A tyrosine on one strand of the target lay at the heart of the binding site, with hydrophobic side chains around it and acidic loops beyond. The target was a phage protein from Phascolarctobacterium, possibly a single domain of it, and the binder was a 123-residue nanobody. All structures were predicted, and effects on binding were inferred from those models rather than measured.

Target sequence: MAGLAKEFEQLGCWESATEEENIVIYGMDFEDEKVFIVFTDDMGKTPVDAKASLVAACYSEDDCFYWGKELENFAAWQHMCNEYKPGSSALLHALEVYELPKNKTK

Starting nanobody sequence: QVQLQESGGGLVQAGGSLRLSCTASGRTSSIILTGWFRQAPGKEREFVATVLADGSSTDYADSVKGRFTISRDNAKNTVYLQMNSLKPEDTAVYYCAALAIRRGDGRSLSRYWGQGTQVTVSS

Predicted complex (target, then binder):
Amino acid sequence: MAGLAKEFEQLGCWESATEEENIVIYGMDFEDEKVFIVFTDDMGKTPVDAKASLVAACYSEDDCFYWGKELENFAAWQHMCNEYKPGSSALLHALEVYELPKNKTK
Amino acid sequence: QVQLQESGGGLVQAGGSLRLSCTASGRTSSIILTGWFRQAPGKEREFVATVLADGSSTDYADSVKGRFTISRDNAKNTVYLQMNSLKPEDTAVYYCAALAIRRGDGRSLSRYWGQGTQVTVSS
């Protein structure tokens, strides 16, 4: 499966390199709330499969973790970004209240 | 920036149980997820289980689902792996890993590893 770099960019996300084995992460700033979101796959690596789970983590501008979410897949994020403006408080709220549609036990 | 210390490994008979612990220190507020990986002799390191730092989601490799449980103790900065119904094929070095924001680079993540703890399951 090809990577999702262009797809994240089209939704208004930035890309950031990491120091670990060519791992790239994606993210979005929410300036009014003074937080940013980073996206990884379910193992903390680059999201490359649009059908796999997507992990979103919210951090303060001082790099403290606030909360995390498991999104069903890339389409879940895409749907939110189609309804709310990138970087908007409405988009951040939609992500924060997101619940997985499947009732699988952990 | 983040240091991890594993404990709880050992020798156990098939069908038995062990509980692994991973205690984090340093910039623990920057951790997004903590998990367990394992590596058996002659094999590549493989994912076992992970948990988000707020406990909101867990994930497991198919080979351990239903037998292993990952959990957190918020007060101790400690993540546990309860391993039940152990099989000889679970024999491996188990590594704790944490994914965290790297200090001094506000948009970069790093994965920090423990030194590993040996689990040996005899038949």

Residues were numbered sequentially along each chain, not by an antibody scheme. In the starting model, CDR1 met the target's Tyr59 and Phe65, CDR2 lay along its Gly68 to Glu70, and CDR3 arginines paired with its Glu19, Glu20 and Asp29. Each candidate was made from the running best and compared with it.

## Candidate 1: S30K+A53E

S30K+A53E was expected to give a weaker binder. In CDR1, Ser30 had made a backbone hydrogen bond to the target's Tyr59, and in CDR2, Ala53 had rested against the target's Phe65. The new complex could not be modelled with confidence, so neither replacement had reliable contacts. Both swaps put a charge where a small neutral residue had been, but their effects could not be separated here.

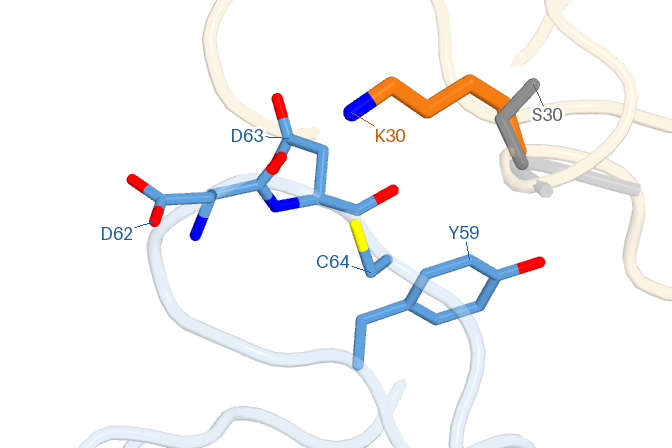
S30K is shown near the target's Tyr59, Asp62, Asp63 and Cys64, with the old side chain gray, the new one orange and target residues blue. Here and below, any dashes link polar atoms that lie close in one sampled model; the text follows the consensus of the predictions, so the two can differ.

## Candidate 2: S108T

With S108T in CDR3, the nanobody was expected to be a stronger binder. Ser108 had only grazed the target's Ser16 to Glu19 stretch and Ile25, whereas threonine settled against the target's Thr18. Its extra methyl group probably improved the fit while the hydroxyl was retained. This candidate became the running best.

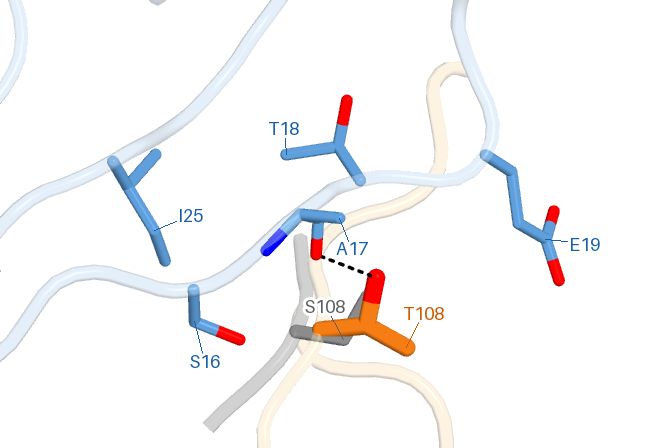
S108T is shown with the target's Ser16, Ala17, Thr18, Glu19 and Ile25.

## Candidate 3: T58P

A much weaker binder was expected from T58P in CDR2. The backbone of Thr58 had been hydrogen-bonded to Lys106, the last residue of the target chain, and the proline variant had no dependable binding geometry. Proline lacks an amide hydrogen and restricts the backbone, so it may have disturbed this bond or the local fold.

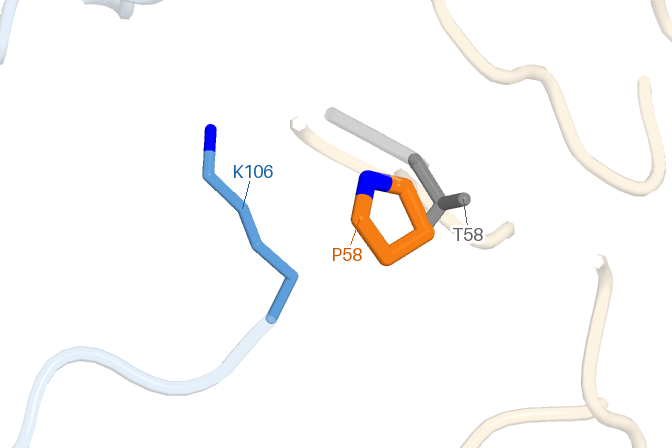
T58P is shown beside the target's Lys106.

## Candidate 4: S57Y

S57Y in CDR2 left the expected binding strength about the same. Ser57 had formed a hydrogen bond with the target's Glu70. Tyrosine instead leaned on Glu70 and Asp42, while the binder's Asp59 lost contact with Asp42. The added surface seemingly just offset the lost hydrogen bond, and the swap was not kept.

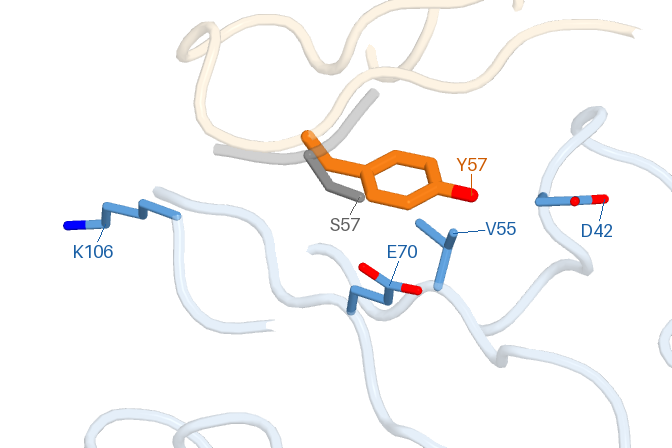
S57Y is shown with the target's Asp42, Val55, Glu70 and Lys106.

## Candidate 5: T108I

The T108I candidate was expected to bind about as well as the running best. The contact made by this CDR3 residue moved from the target's Thr18 to Glu19, and the binder's Asp59 again parted from the target's Asp42. Threonine and isoleucine are both β-branched, suggesting that shape mattered more here than the hydroxyl. Thr108 stayed.

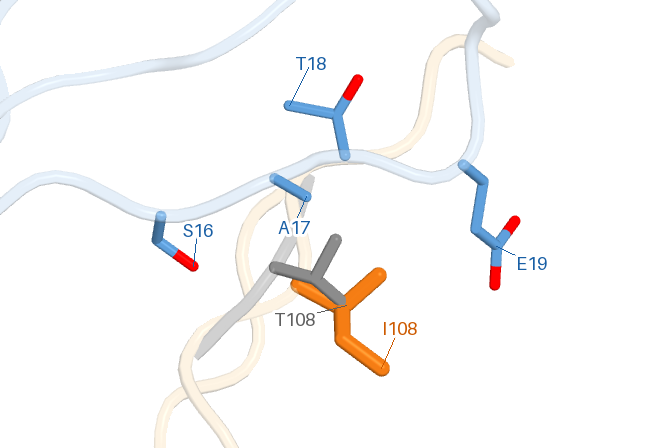
T108I is shown with the target's Ser16, Ala17, Thr18 and Glu19.

## Candidate 6: L99P

L99P, near the start of CDR3, was expected to make a far weaker binder. Leu99 had lain against the target's Gly44, where the absence of a side chain allows close approach. The model with proline was too uncertain to interpret. A constrained backbone may have suited this version of CDR3 poorly, but no contacts were available to show it.

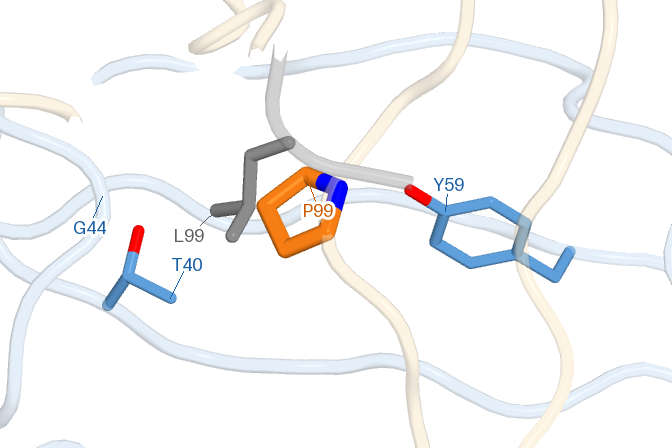
L99P is shown with the target's Thr40, Gly44 and Tyr59.

## Candidate 7: S30K

On its own, S30K was also expected to yield a weaker binder. The backbone hydrogen bond from Ser30 to the target's Tyr59 gave way to a complex with no trustworthy placement. Although the target's Asp62 and Asp63 were nearby, lysine may have been too long for this part of CDR1. This swap could have accounted for the first candidate's decline, leaving the effect of A53E unknown.

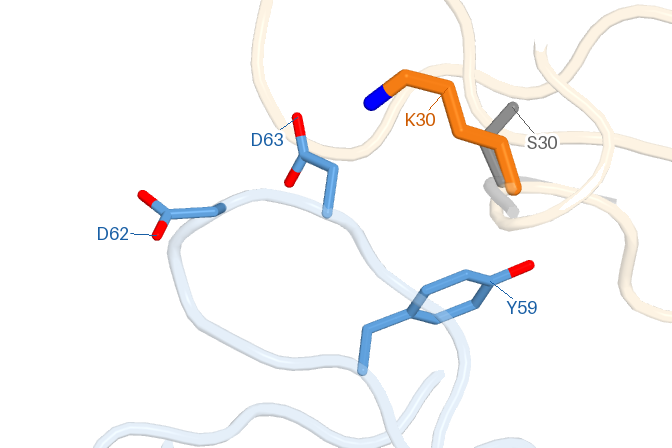
S30K is shown with the target's Tyr59, Asp62 and Asp63.

## Candidate 8: L52F

L52F in CDR2 produced a candidate expected to be a weaker binder. Leu52 had fitted against the target strand at Gly68, and with phenylalanine the nanobody could not be positioned reliably. A rigid ring was perhaps harder than leucine to accommodate so close to the target backbone.

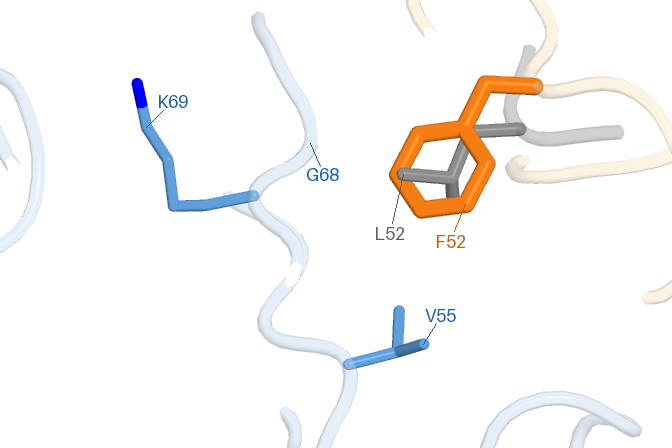
L52F is shown with the target's Val55, Gly68 and Lys69.

## Candidate 9: R107F

A stronger binder was expected from R107F in CDR3. Arg107 had touched the target's Trp14, formed a backbone hydrogen bond to Ser16 and made a salt bridge with Asp29. Phenylalanine gave up the polar interactions and nestled among Trp14, Ser16, Ile25 and Phe36, a largely hydrophobic patch suited to a ring.

The binder's Arg103 took over the Asp29 salt bridge, and also gained contact with the target's Phe36 and a backbone hydrogen bond to Asp63. The binder's Ile101 drew away from Asp63, and its Arg102 lost packing against Glu19. The gain plausibly came from covering the patch while Asp29 kept a partner. This candidate became the running best.

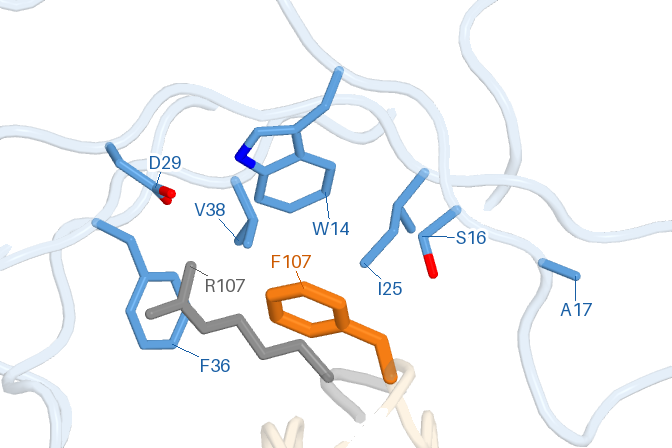
R107F is shown with the target's Trp14, Ser16, Ile25, Asp29 and Phe36, among others.

## Candidate 10: I101F

With I101F in CDR3, the design was expected to be a much weaker binder. Ile101 had sat against the target's Val38 and Tyr59, and phenylalanine kept both while reaching Ile25 and Phe36. The framework's Phe37 gained the target's Met43, but the binder's Arg111 lost its packing against Glu20. These contacts did not readily explain so large a drop, although the ring may have crowded a patch that the binder's Phe107 already occupied.

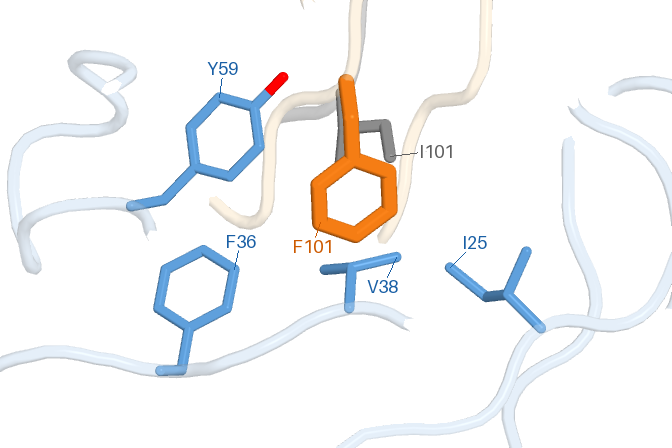
I101F is shown with the target's Ile25, Phe36, Val38 and Tyr59.

## Candidate 11: I32F

I32F in CDR1 was expected to give a far stronger binder. Ile32 had contacted the target's Ala57, Tyr59 and Phe65, with a backbone hydrogen bond to Tyr59. Phenylalanine preserved all of this and extended to Thr40. The binder's Leu33 also met the target's Met43 and its Ile101 gained a backbone hydrogen bond to Tyr59, while its Ser110 lost a hydrogen bond to Glu19. Small target side chains flanked by aromatic ones probably formed a hollow that the ring filled better. The swap joined the running best.

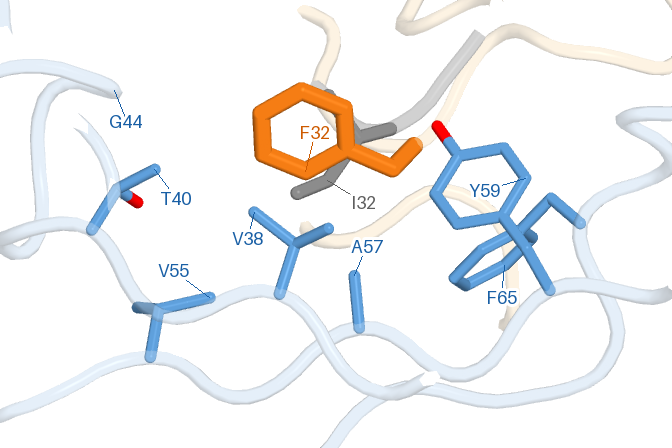
I32F is shown with the target's Thr40, Ala57, Tyr59 and Phe65, among others.

## Candidate 12: R111L

Expected binding was essentially unchanged by R111L, late in CDR3. Arg111 had lain against the target's Glu20 and formed a salt bridge with it, whereas leucine made no persistent contact. Meanwhile, the binder's Thr108 gained a hydrogen bond to the target's Glu19, and its Leu109 reached Glu20 and Ile23. These adjustments may have compensated for the lost charge pair. Arg111 was retained.

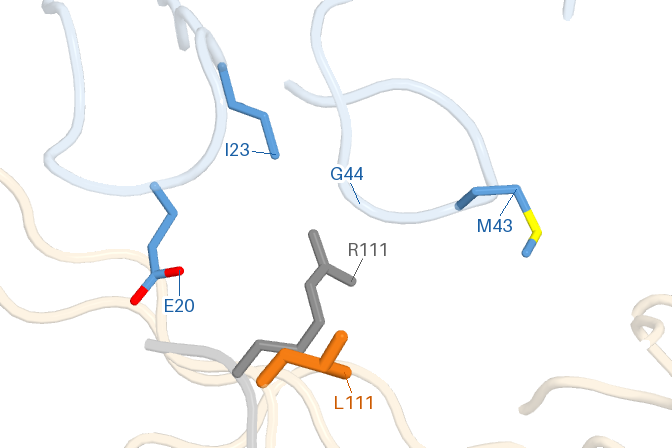
R111L is shown with the target's Glu20, Ile23, Met43 and Gly44.

## Candidate 13: L52V+A53F

The CDR2 pair L52V+A53F was expected to make a much weaker binder. Leu52 had covered the target's Gly68 and Lys69, but the shorter valine only brushed Val55, Phe65 and Gly68. Phe53 touched the target's Phe65, as alanine already had. The binder's Thr50 gained a hydrogen bond to the backbone of the target's Asp42, and its Ser57 came against Glu70. Lost packing at position 52 or excess bulk at 53 could each have been responsible.

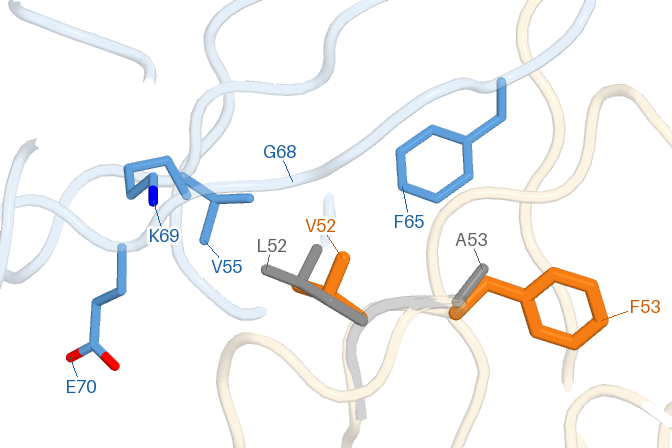
L52V+A53F is shown with the target's Val55, Phe65, Gly68, Lys69 and Glu70.

## Candidate 14: L99P+G104R

L99P+G104R, both in CDR3, was expected to yield a stronger binder. Pro99 kept leucine's contact with the target's Gly44. Gly104 had made no lasting contact, but arginine lay along the target's Asp62 and Asp63, with a salt bridge to the former and a backbone hydrogen bond to the latter. In CDR1, Arg27 bonded to the Asp62 backbone, and Phe32 added the target's Gly44 and Val55. The binder's Ile101 lost its hydrogen bond to Tyr59, and its Phe107 left Trp14 and Ser16.

A positive charge suited this acidic loop, but G104R was never tested alone. L99P had fared badly before R107F and I32F were present, so those swaps, or Arg104, may have changed what position 99 tolerated. Both new swaps entered the running best.

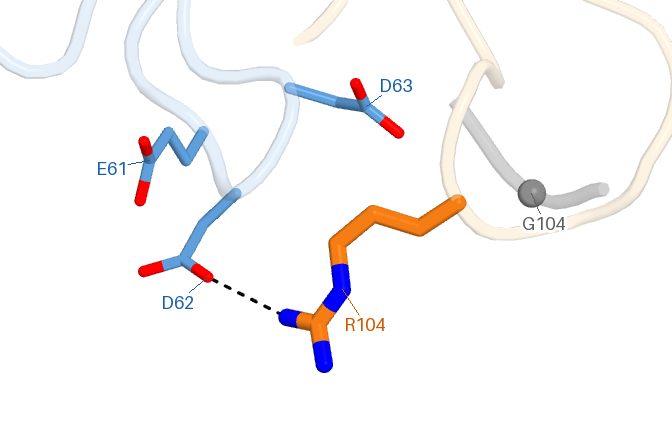
G104R is shown with the target's Glu61, Asp62 and Asp63.

## Candidate 15: L33F

A far weaker binder was expected from L33F in CDR1. Leu33 had only skimmed the target's Asp42, Met43 and Gly44, and phenylalanine pressed against Met43 and Gly44. However, the binder's Phe32 lost Gly44, its Leu52 lost Lys69 and its Asp54 lost Trp67. The ring appeared to gain its contacts by displacing its neighbours, and the swap was dropped.

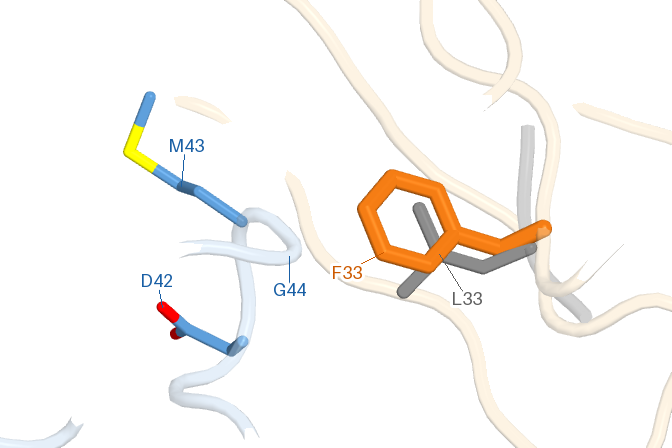
L33F is shown with the target's Asp42, Met43 and Gly44.

## Candidate 16: R111S

The R111S candidate was expected to be a much weaker binder. In the running best, this CDR3 arginine contacted the target's Glu20 and Lys45, formed a salt bridge with Glu20 and hydrogen-bonded to the backbone of Met43 and Gly44. Serine scarcely reached Glu20. Leucine may have been tolerated earlier because Arg111 then did less and its neighbours compensated, whereas no such compensation appeared here.

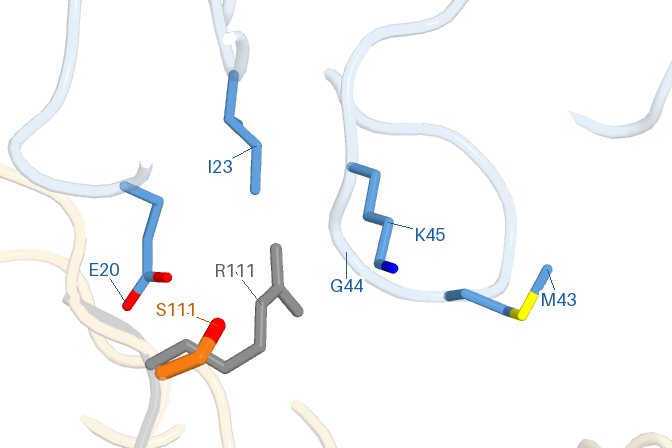
R111S is shown with the target's Glu20, Ile23, Met43, Gly44 and Lys45.

## The final design

The best design overall was candidate 14, which carried I32F+L99P+G104R+R107F+S108T. Its interface was modelled with confidence, and it was expected to be a far stronger binder than the starting nanobody.

Final nanobody sequence: QVQLQESGGGLVQAGGSLRLSCTASGRTSSIFLTGWFRQAPGKEREFVATVLADGSSTDYADSVKGRFTISRDNAKNTVYLQMNSLKPEDTAVYYCAAPAIRRRDGFTLSRYWGQGTQVTVSS

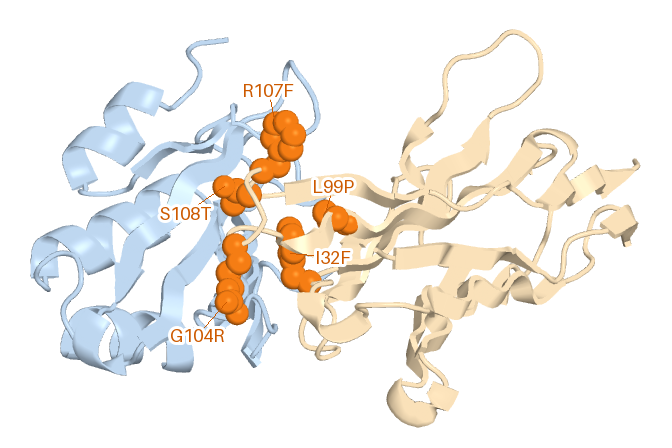
The final complex is shown with the target pale blue, the binder pale orange and the side chains that differ from the start as orange spheres.

## What the predictions favored

At the centre, the predictions favored an aromatic ring at binder position 32, set among the target's Thr40, Val55, Ala57, Tyr59 and Phe65, with isoleucine at 101 beside Phe36, Val38 and Tyr59. They also preferred phenylalanine at 107, although it finally rested against the target's Glu19, and a β-branched residue at 108. Ser30 in CDR1 and Leu52 in CDR2 were best left as they were.

Around this core, the models paired the binder's Arg102, Arg103, Arg104 and Arg111 with the target's Glu19, Asp29, Asp62 and Glu20, respectively. Arg104 and Pro99 were supported only as a pair.

The predictions argued against phenylalanine at binder positions 33, 52 and 101, lysine at 30, proline at 58, serine at 111 and the L52V+A53F combination. Added bulk seemed to help where the target had room for it, and extra contacts alone did not ensure a stronger predicted binder.